Designing an antibody Fv against a putative nucleotidyltransferase

Target, a putative nucleotidyltransferase from Bacillota: MVNNLDERIVLRIREIGQLYPIERIVLFGSRARGDHRPTSDIDLAIFPLPGLNSRGHMISDLDELNTLLKIDTLIINRGVEPKIIDNILKEGVTLYERAGDKTP

Starting design: VH: EVKLVESGGGLVKPGGSLKLSCAASGFTFSKHFLSWVRQSPEKRLEWVAEVGRYGSKKYYPDTVTGRFTISRDNAKNILYLEMSSLRSEDTAMYYCTRFTIDLEANRLFDYWGQGTLVTVSA VL: DILLTQSPASLSASVGETVTITCRASENIGDYLAWYQQKQGKSPQLLVYNAAKLAEGVPSRFSGSGSDTQFSLKINTLQPEDFGTYYCQHDDLPPYTFGGGTKLEIK

Folding the sequences together gives this model.
């Protein structure tokens, strides 16, 4: 278990992070704080890299995680208030982070 | 060689039902999104269904929601489209399509079968 | 739903000419636009994705450009195999809508 998530779910989230141009996937909300119920939603913040397309396919992959729990996805962009982003980074648990920049 | 072969089309009267199949080979079926796209006699293209890799998430436009059901059998490598309450405007060539995102190869692939014709006529 | 308006609806041209086909989106769709070619009697095939990236195996005489609401497909030095119908498609979030098509015929 990683932060009360099944290890297989966490591994699949990391696979999805590698398939799409994503910098980071952060668990937030009650599961990140540790005050969740067993039935609480899984709240994920997606920090994209430039060139993220096919968002419908990415959301479909996240919705097919092997769980009955609802997956709530927030894709971070310019329209998201900085205060919300700061709170996610402060309380959140990073599930996936892309390796450092690979120079040409 | 990637192959997508549709079957099950035919003539059906309005209000009727039909089940299309798409047999796939030459790739790892379970790792791909699969869709149905139709082309009307006027040559208009319309996406009509997509199913996720594991078969549990299904997406439709409003034009077919409640009447069409996409499904997949990952053990047999077959994609299905069950159509009910068919209307004359559903007359079209129905294509099975595969969509792939491959970030490591920095490529997108889109493969289409040759189609199966559905005619809805009184 | 995003409406894609292609123009012209049909176009006649000679081998060796250069043509441009346009696609206008009803909303800002960034660069989430694909182009397809359909030859007579065949299924559509992907030419361009992300507005300007050529699909594997597509000749360099094809080029896509544009962003936001205005997009173009340019075909330099037309070859006999380029005649057919061209479609644009929005491919980010469902529903994945197509333009009405542009029929390119030999003059």
């Amino acid at each position: 278990m990683v932060n009360n998530l099944d290890e297989r779910i966490v591994l699949r989230i990391r696979e999805i992070g590698q398939l799409y141009p994503i910098e980071r996937i952060v668990l937030f909300g009650s599961r990140a704080r540790g005050d969740h119920r067993p039935t609480s939603d899984i709240d994920l913040a997606i920090f994209p890299l430039p060139g993220l397309n096919s968002r419908g396919h990415m959301i479909s992959d996240l919705d097919e995680l092997n769980t009955l729990l609802k997956i709530d996805t927030l894709i971070i962009n310019r329209g998201v208030e900085p205060k919300i982003i700061d709170n996610i980074l402060k309380e959140g648990v990073t599930l996936y982070e892309r390796a450092g920049d690979k120079t040409p | 060689e990637v192959k997508l072969v549709e079957s099950g089309g035919g003539l059906v009267k309005p209000g009727g039902s039909l089940k299309l199949s798409c047999a796939a080979s030459g790739f790892t079926f379970s790792k791909h999104f699969l869709s149905w796209v139709r082309q009307s006699p006027e040559k208009r293209l319309e996406w009509v269904a997509e199913v996720g890799r594991y078969g549990s998430k299904k997406y439709y436009p409003d034009t077919v929601t409640g009447r069409f059901t996409i499904s997949r059998d990952n053990a047999k490598n077959i994609l299905y489209l069950e159509m009910s309450s068919l209307r004359s405007e559903d007359t079209a060539m129905y294509y099975c399509t595969r969509f792939t995102i491959d970030l490591e190869a920095n490529r997108l692939f889109d493969y289409w079968g040759q189609g199966t014709l559905v005619t809805v006529s009184a | 739903d995003i409406l894609l308006t292609q123009s012209p609806a049909s176009l006649s041209a000679s081998v060796g000419e250069t043509v441009t086909i346009t696609c206008r989106a009803s909303e800002n769709i960034g660069d989430y636009l694909a182009w397809y070619q359909q030859k007579q009697g065949k299924s559509p095939q992907l030419l361009v994705y992300n507005a300007a990236k050529l699909a594997e195996g597509v000749p360099s005489r094809f080029s896509g450009s544009g962003s936001d609401t205005q997009f173009s497909l340019k075909i330099n030095t037309l070859q006999p195999e380029d005649f057919g119908t061209y479609y644009c498609q929005h491919d980010d979030l469902p529903p994945y809508t197509f333009g009405g098509g542009t029929k390119l015929e030999i003059k």

The site comprises the target's helical residues Arg12, Glu15, Gln18, Leu19, Arg55, Gly56, His57, Ser60, Asp61, Asp63 and Glu64, with loop residues Tyr20 and Gly51 through Ser54. At the start, CDR-H2 lies against Glu64, CDR-H3 reaches Tyr20, the light chain covers Leu52 through Gly56, and both chains meet at His57.

Binder residues carry H: (heavy) or L: (light), while unprefixed residues belong to the target. Numbering is sequential along each chain, not by an antibody scheme. Each candidate is made from and compared with the reference, the best design so far. All structures and binding effects here are computed predictions, not measurements.

1. What do H:Y54D, H:S56A, L:D92P and L:P94V do together? Result: a large predicted loss, with no reliable binding pose. In the reference, H:Tyr54 rests against Arg12 and Glu64, H:Ser56 hydrogen-bonds to Glu64, and L:Pro94 grazes Gly56. L:Asp92 forms a salt bridge with Arg55 and backbone hydrogen bonds with Arg55 and Gly56. Proline removes that charge and may distort CDR-L3, though no mutation is isolated.

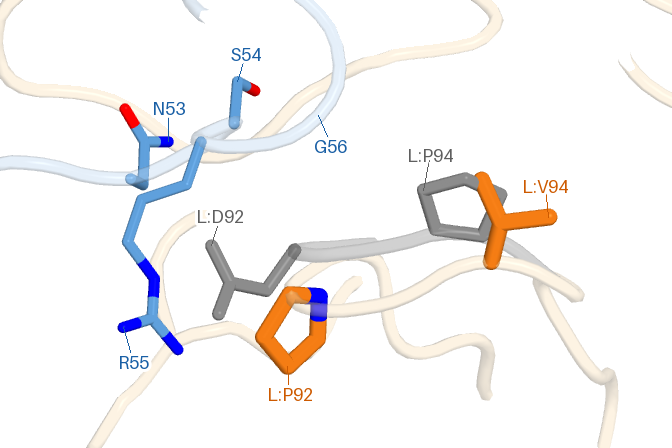
L:D92P and L:P94V are overlaid on the reference pose near Asn53 through Gly56, with old side chains gray, new ones orange and target residues blue. In every panel, a dashed line is a polar contact in that particular model; the text counts only contacts that most of the models share.

2. How does H:E50Y fare alongside L:Y96F? Result: the candidate is predicted to bind far worse. Both original residues contact His57, H:Glu50 through a hydrogen bond. Replacing its carboxylate with a bulky ring may disrupt that pairing, but the new contacts are uncertain.

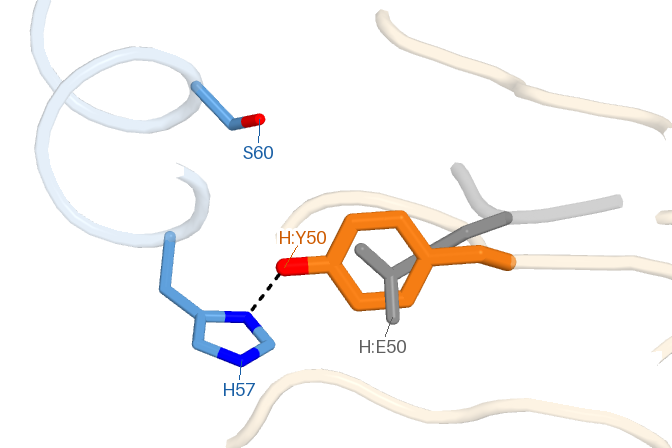
H:E50Y is shown with His57 and Ser60.

3. What happens with H:F33D in CDR-H1? Result: a large predicted loss. The ring of H:Phe33 lies across His57, Ser60 and Asp61, whereas the candidate cannot be placed reliably. Aspartate offers much less packing surface and may also repel Asp61.

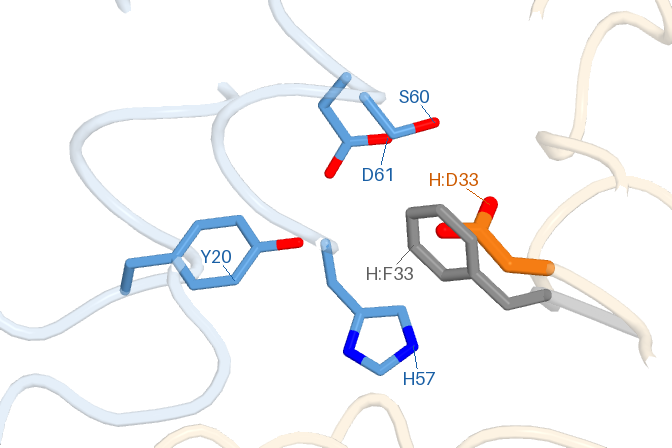
H:F33D is overlaid on the reference pose beside His57, Ser60 and Asp61.

4. What follows from H:F33V, H:G52P, H:L103Y and L:Y32M? Result: the set is computed to be strongly unfavorable, and its pose is unresolved. It removes the H:Phe33 ring and stiffens the backbone near Ser60 and Glu64. It also replaces H:Leu103, against Tyr20 and Pro21, and L:Tyr32, against Leu52 and Asn53. Losing the position 33 ring is one plausible cause.

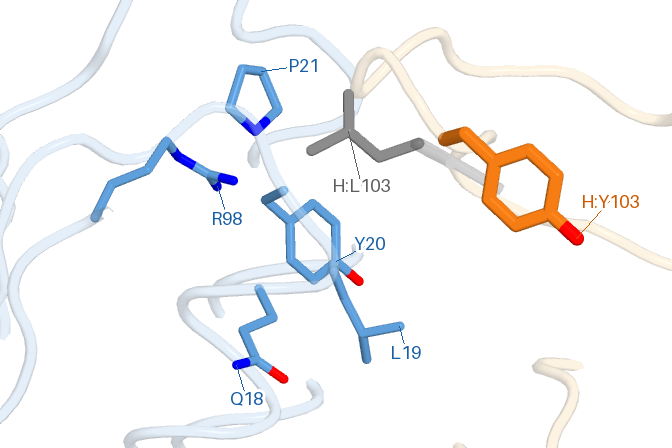
H:L103Y is overlaid on the reference pose near Leu19, Tyr20 and Pro21.

5. What is the effect of L:Y32E in CDR-L1? Result: predicted binding is about unchanged, and the reference stays. Tyrosine contacts Leu52 and Asn53 and hydrogen-bonds to the Leu52 backbone, while glutamate keeps only the Asn53 contact. This ring and its hydrogen bond therefore appear dispensable.

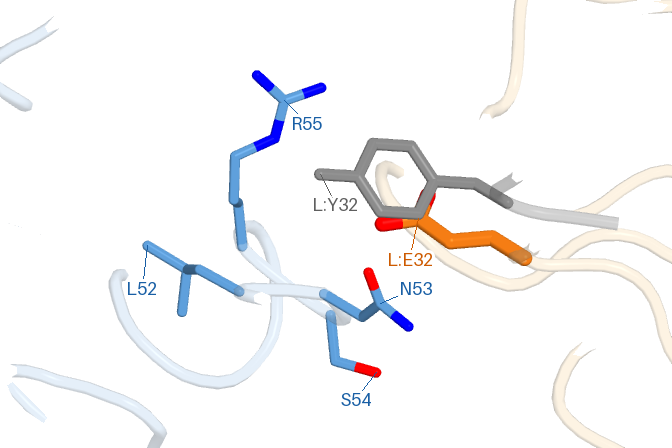
L:Y32E is shown with Leu52 through Arg55.

6. How do H:G52I and H:S56N act in CDR-H2? Result: they bring a large predicted loss and leave the interface undefined. H:Gly52 sits just within reach of Ser60 and Glu64, so a branched side chain may crowd the helix. Asparagine may also fail to reproduce the hydrogen bond from H:Ser56 to Glu64.

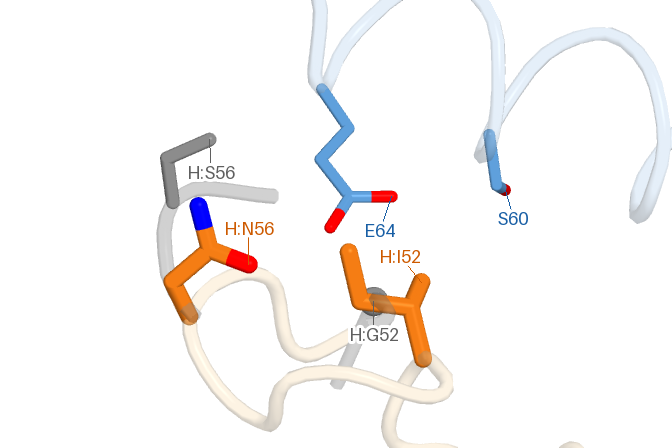
H:G52I and H:S56N appear beside Ser60 and Glu64.

7. What comes of H:F33Y, H:E50N, H:S56V and L:D91I? Result: the candidate is predicted to bind much worse, without a dependable pose. The mutations alter the His57 partners H:Phe33 and H:Glu50, remove the serine hydroxyl that bonds to Glu64, and put a hydrophobic group near Ser54. Lost polar pairing may contribute, but the effects cannot be separated.

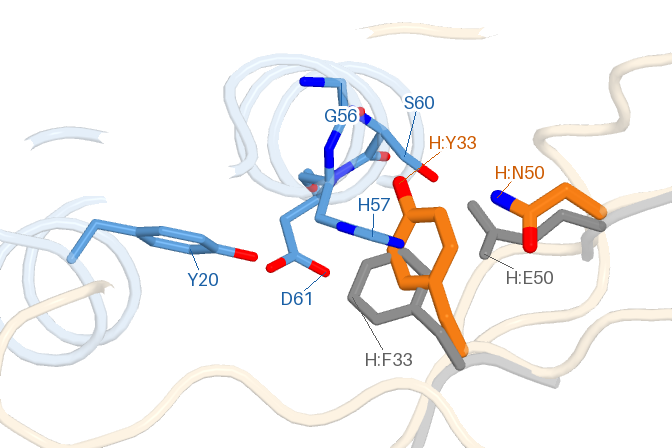
H:F33Y and H:E50N are overlaid on the reference pose near His57, Ser60 and Asp61.

8. How does the combination H:G52H, H:I101L, L:N50D and L:Y96E compare? Result: it is computed to be highly unfavorable, and its contacts cannot be assigned. In the reference, H:Ile101 touches Tyr20 and His57, L:Asn50 hydrogen-bonds to Asn53, and L:Tyr96 leans against His57. Added bulk at H:Gly52 and the missing L:Tyr96 ring are both possible causes.

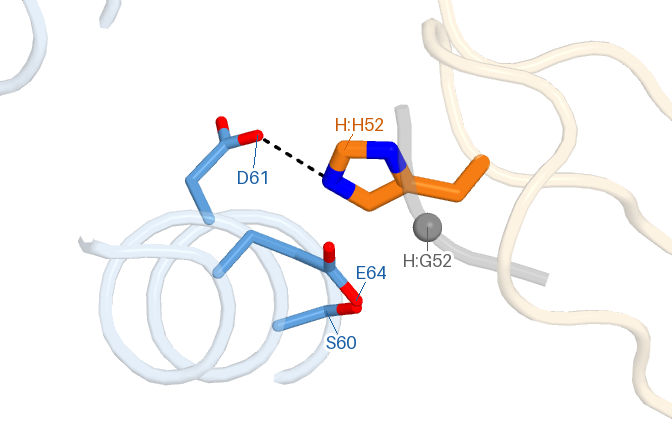
H:G52H is shown with Ser60, Asp61 and Glu64.

9. What does H:R53L do in CDR-H2? Result: a large predicted loss, with no settled pose. H:Arg53 forms a salt bridge with Asp61, hydrogen-bonds to Tyr20 and engages Glu64 through its backbone. Leucine cannot supply the side-chain bonds, which apparently outweigh any repulsion between H:Arg53 and nearby Arg12.

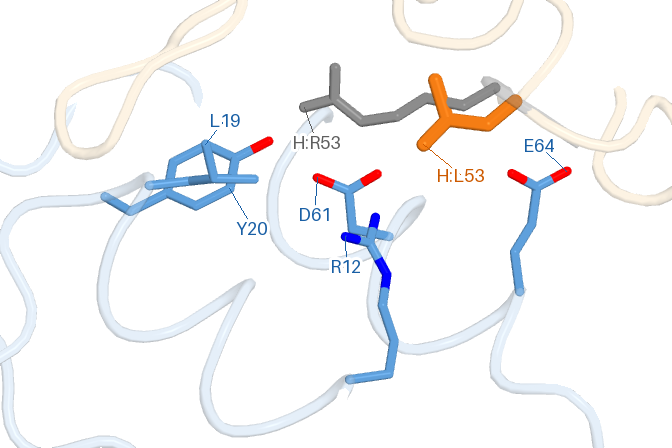
H:R53L is overlaid on the reference pose among Arg12, Tyr20, Asp61 and Glu64.

10. How does H:F33T fare? Result: this candidate is predicted to bind far worse, and its placement is uncertain. Threonine is probably too small to cover His57, Ser60 and Asp61 as phenylalanine does. Since neutral threonine and charged aspartate both cost heavily, lost ring packing explains the pair better than charge alone.

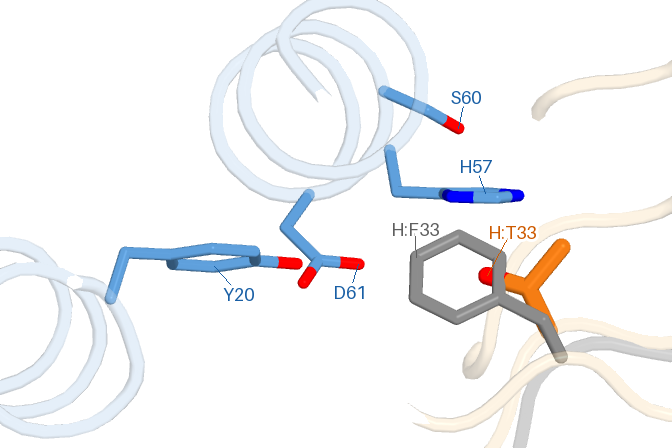
H:F33T appears with Tyr20, His57, Ser60 and Asp61.

11. What happens with H:F109Y in CDR-H3? Result: a predicted gain, and the candidate becomes the reference. Phenylalanine has no consistent target contact, while tyrosine just reaches His57. Elsewhere, L:Tyr32 shifts a hydrogen bond from the Leu52 backbone to that of Gly51 and meets Ser54, and L:Asp91 gains a backbone hydrogen bond to Ser54. The bonds from H:Tyr59 to Ser60 and L:Asn50 to Asn53 disappear. The added hydroxyl may act indirectly, by adjusting how the Fv sits.

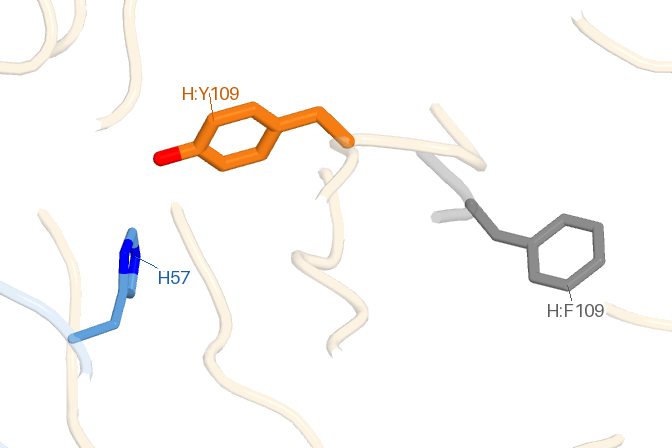
H:F109Y is shown near His57, with the earlier binder overlaid on the new pose.

12. What do H:G52Y, H:Y54N, H:F99V and L:G30A do together? Result: a large predicted loss, with no trustworthy model of the interface. Rings are removed beside Glu64 (H:Tyr54) and His57 (H:Phe99), and a methyl group is added near Asn53. Every candidate replacing H:Gly52 fares badly, suggesting limited room there, although each carries other mutations.

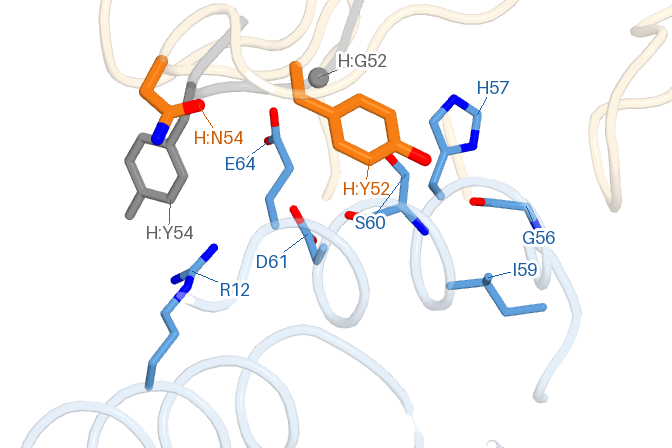
H:G52Y and H:Y54N are overlaid on the reference pose near Arg12, Ser60, Asp61 and Glu64.

13. What is the effect of L:Y96Q in CDR-L3? Result: the mutation is computed to be unfavorable. In this reference, tyrosine both touches and hydrogen-bonds to His57, whereas glutamine makes no lasting contact. The light chain's recently gained contacts with Gly51 and Ser54 also vanish. Added hydrogen bonds from H:Arg53 to Tyr20 and H:Tyr54 to Arg12 do not compensate, suggesting that the ring helps seat the light chain.

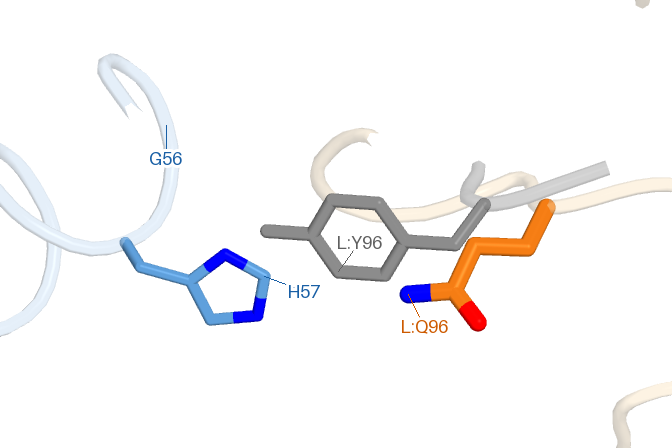
L:Y96Q appears beside Gly56 and His57.

14. What follows from H:Y54G, H:F99Y, L:Y32M and L:Y96F? Result: the candidate is predicted to bind better, and all four mutations enter the reference. H:Gly54 gives up packing against Glu64 but keeps the backbone hydrogen bond. H:Tyr99 and L:Phe96 keep rings against His57, the latter without its former hydrogen bond. L:Met32 still meets Asn53 and Ser54 but loses the Leu52 contact and the bonds to the Gly51 and Asn53 backbones. H:Arg53 gains a hydrogen bond to Tyr20, while L:Asp91 loses its bond to Ser54. These contacts do not readily explain the gain, and no single mutation can be credited.

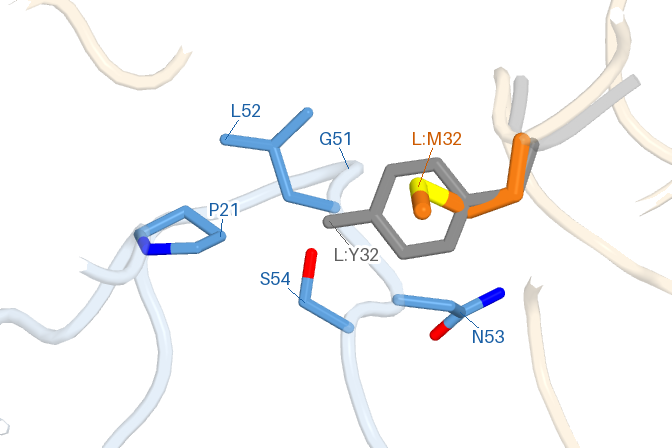
L:Y32M is shown with Pro21 and Gly51 through Ser54.

15. How does L:D92Q compare? Result: it is predicted to bind worse. Aspartate forms a salt bridge with Arg55 and a backbone hydrogen bond with Gly56, whereas glutamine only rests against Asn53. The negative charge probably helps hold CDR-L3 at this end of the helix.

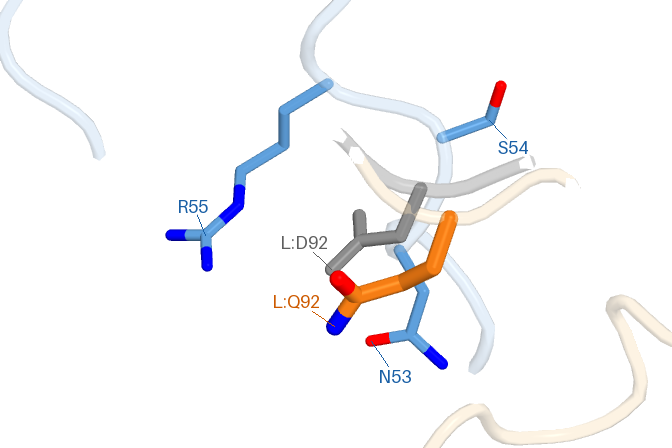
L:D92Q appears with Asn53, Ser54 and Arg55.

16. What comes of H:Y99E, H:I101T, H:Y109F and L:N28R? Result: the set is computed to be strongly unfavorable, with an unresolved pose. It removes a ring from His57, shrinks the side chain touching Tyr20 and His57, and reverses the favorable mutation of candidate 11. It also brings a positive charge near Arg55. Any of these could contribute.

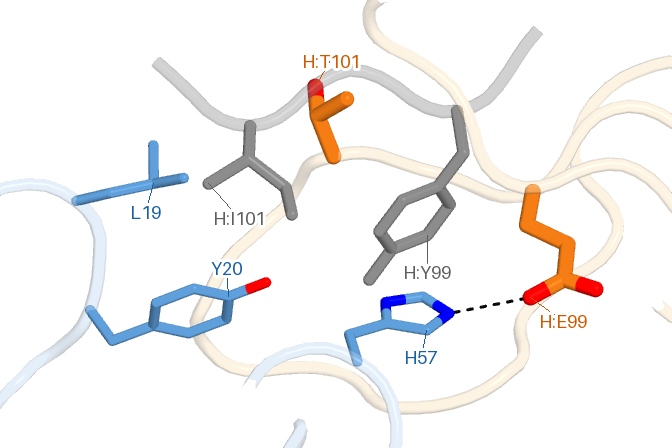
H:Y99E and H:I101T are shown with Leu19, Tyr20 and His57.

17. How does H:I101R fare alongside L:F96Y? Result: a predicted gain, so both mutations are carried forward. H:Ile101 contacts Tyr20 and His57, while arginine lies along Leu19 and Tyr20 and hydrogen-bonds to the Leu19 backbone. Its long chain and polar tip seem suited to this mixed surface. The restored L:Tyr96 adds a hydrogen bond to the His57 backbone, and H:Glu50 regains packing against His57. Either mutation, or both, may be responsible.

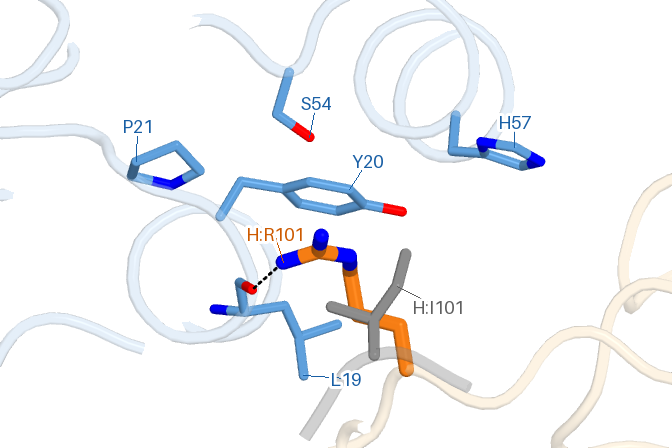
H:I101R appears near Leu19, Tyr20, Pro21 and His57.

18. What do L:P94Y and L:Y96F do together? Result: a predicted loss, and the reference stays. L:Tyr94 contacts Gly56 more fully than proline does, and L:Asp92 gains a hydrogen bond to the Arg55 backbone. However, L:Phe96 cannot bond to the His57 backbone, and H:Glu50 loses its packing against His57. A looser hold on His57 may explain the outcome, as may losing proline's restraint on the loop.

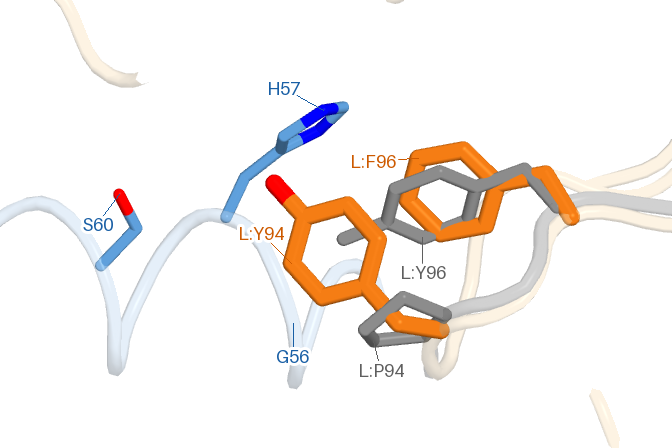
L:P94Y and L:Y96F are shown with Gly56, His57 and Ser60.

The best design overall is candidate 17, which has a confidently modelled interface and is predicted to bind far better than the start. It carries H:Y54G, H:F99Y, H:I101R, H:F109Y and L:Y32M, with L:Tyr96 back in place.

Final design: VH: EVKLVESGGGLVKPGGSLKLSCAASGFTFSKHFLSWVRQSPEKRLEWVAEVGRGGSKKYYPDTVTGRFTISRDNAKNILYLEMSSLRSEDTAMYYCTRYTRDLEANRLYDYWGQGTLVTVSA VL: DILLTQSPASLSASVGETVTITCRASENIGDMLAWYQQKQGKSPQLLVYNAAKLAEGVPSRFSGSGSDTQFSLKINTLQPEDFGTYYCQHDDLPPYTFGGGTKLEIK

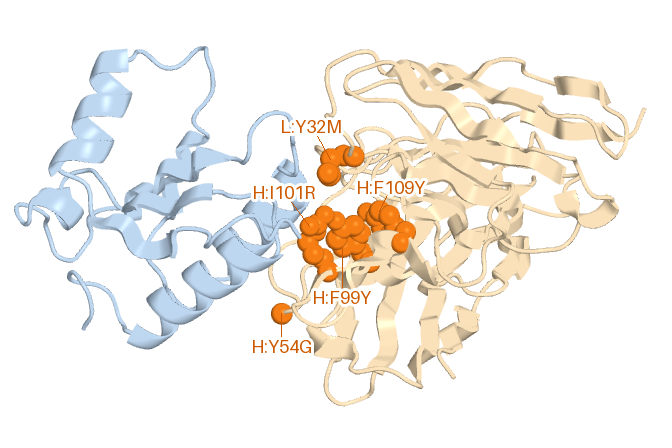
The whole final complex shows the target in pale blue, the binder in pale orange and the side chains that differ from the start as orange spheres.

The predictions favor a binder that surrounds His57 with aromatic rings and polar partners. H:Phe33 and L:Tyr96 have direct support from single mutations, as does tyrosine over phenylalanine at H:109. In the final model, H:Tyr99 adds another ring, and H:Glu50 and L:Asp91 hydrogen-bond to the histidine. Complementary charges flank this center, with H:Arg53 facing Asp61 and L:Asp92 facing Arg55, while the CDR-H2 backbone and the H:Ser56 hydroxyl hold Glu64. Arginine at H:101 appears to suit Leu19 and Tyr20, though its contribution is not isolated.

The predictions argue against small polar residues at H:33, removing the ring at L:96, or neutralizing either salt bridge. Less certainly, they favor keeping H:Gly52 and a ring at H:99. There is more freedom at L:32 and H:54, where the best design does without the original tyrosines.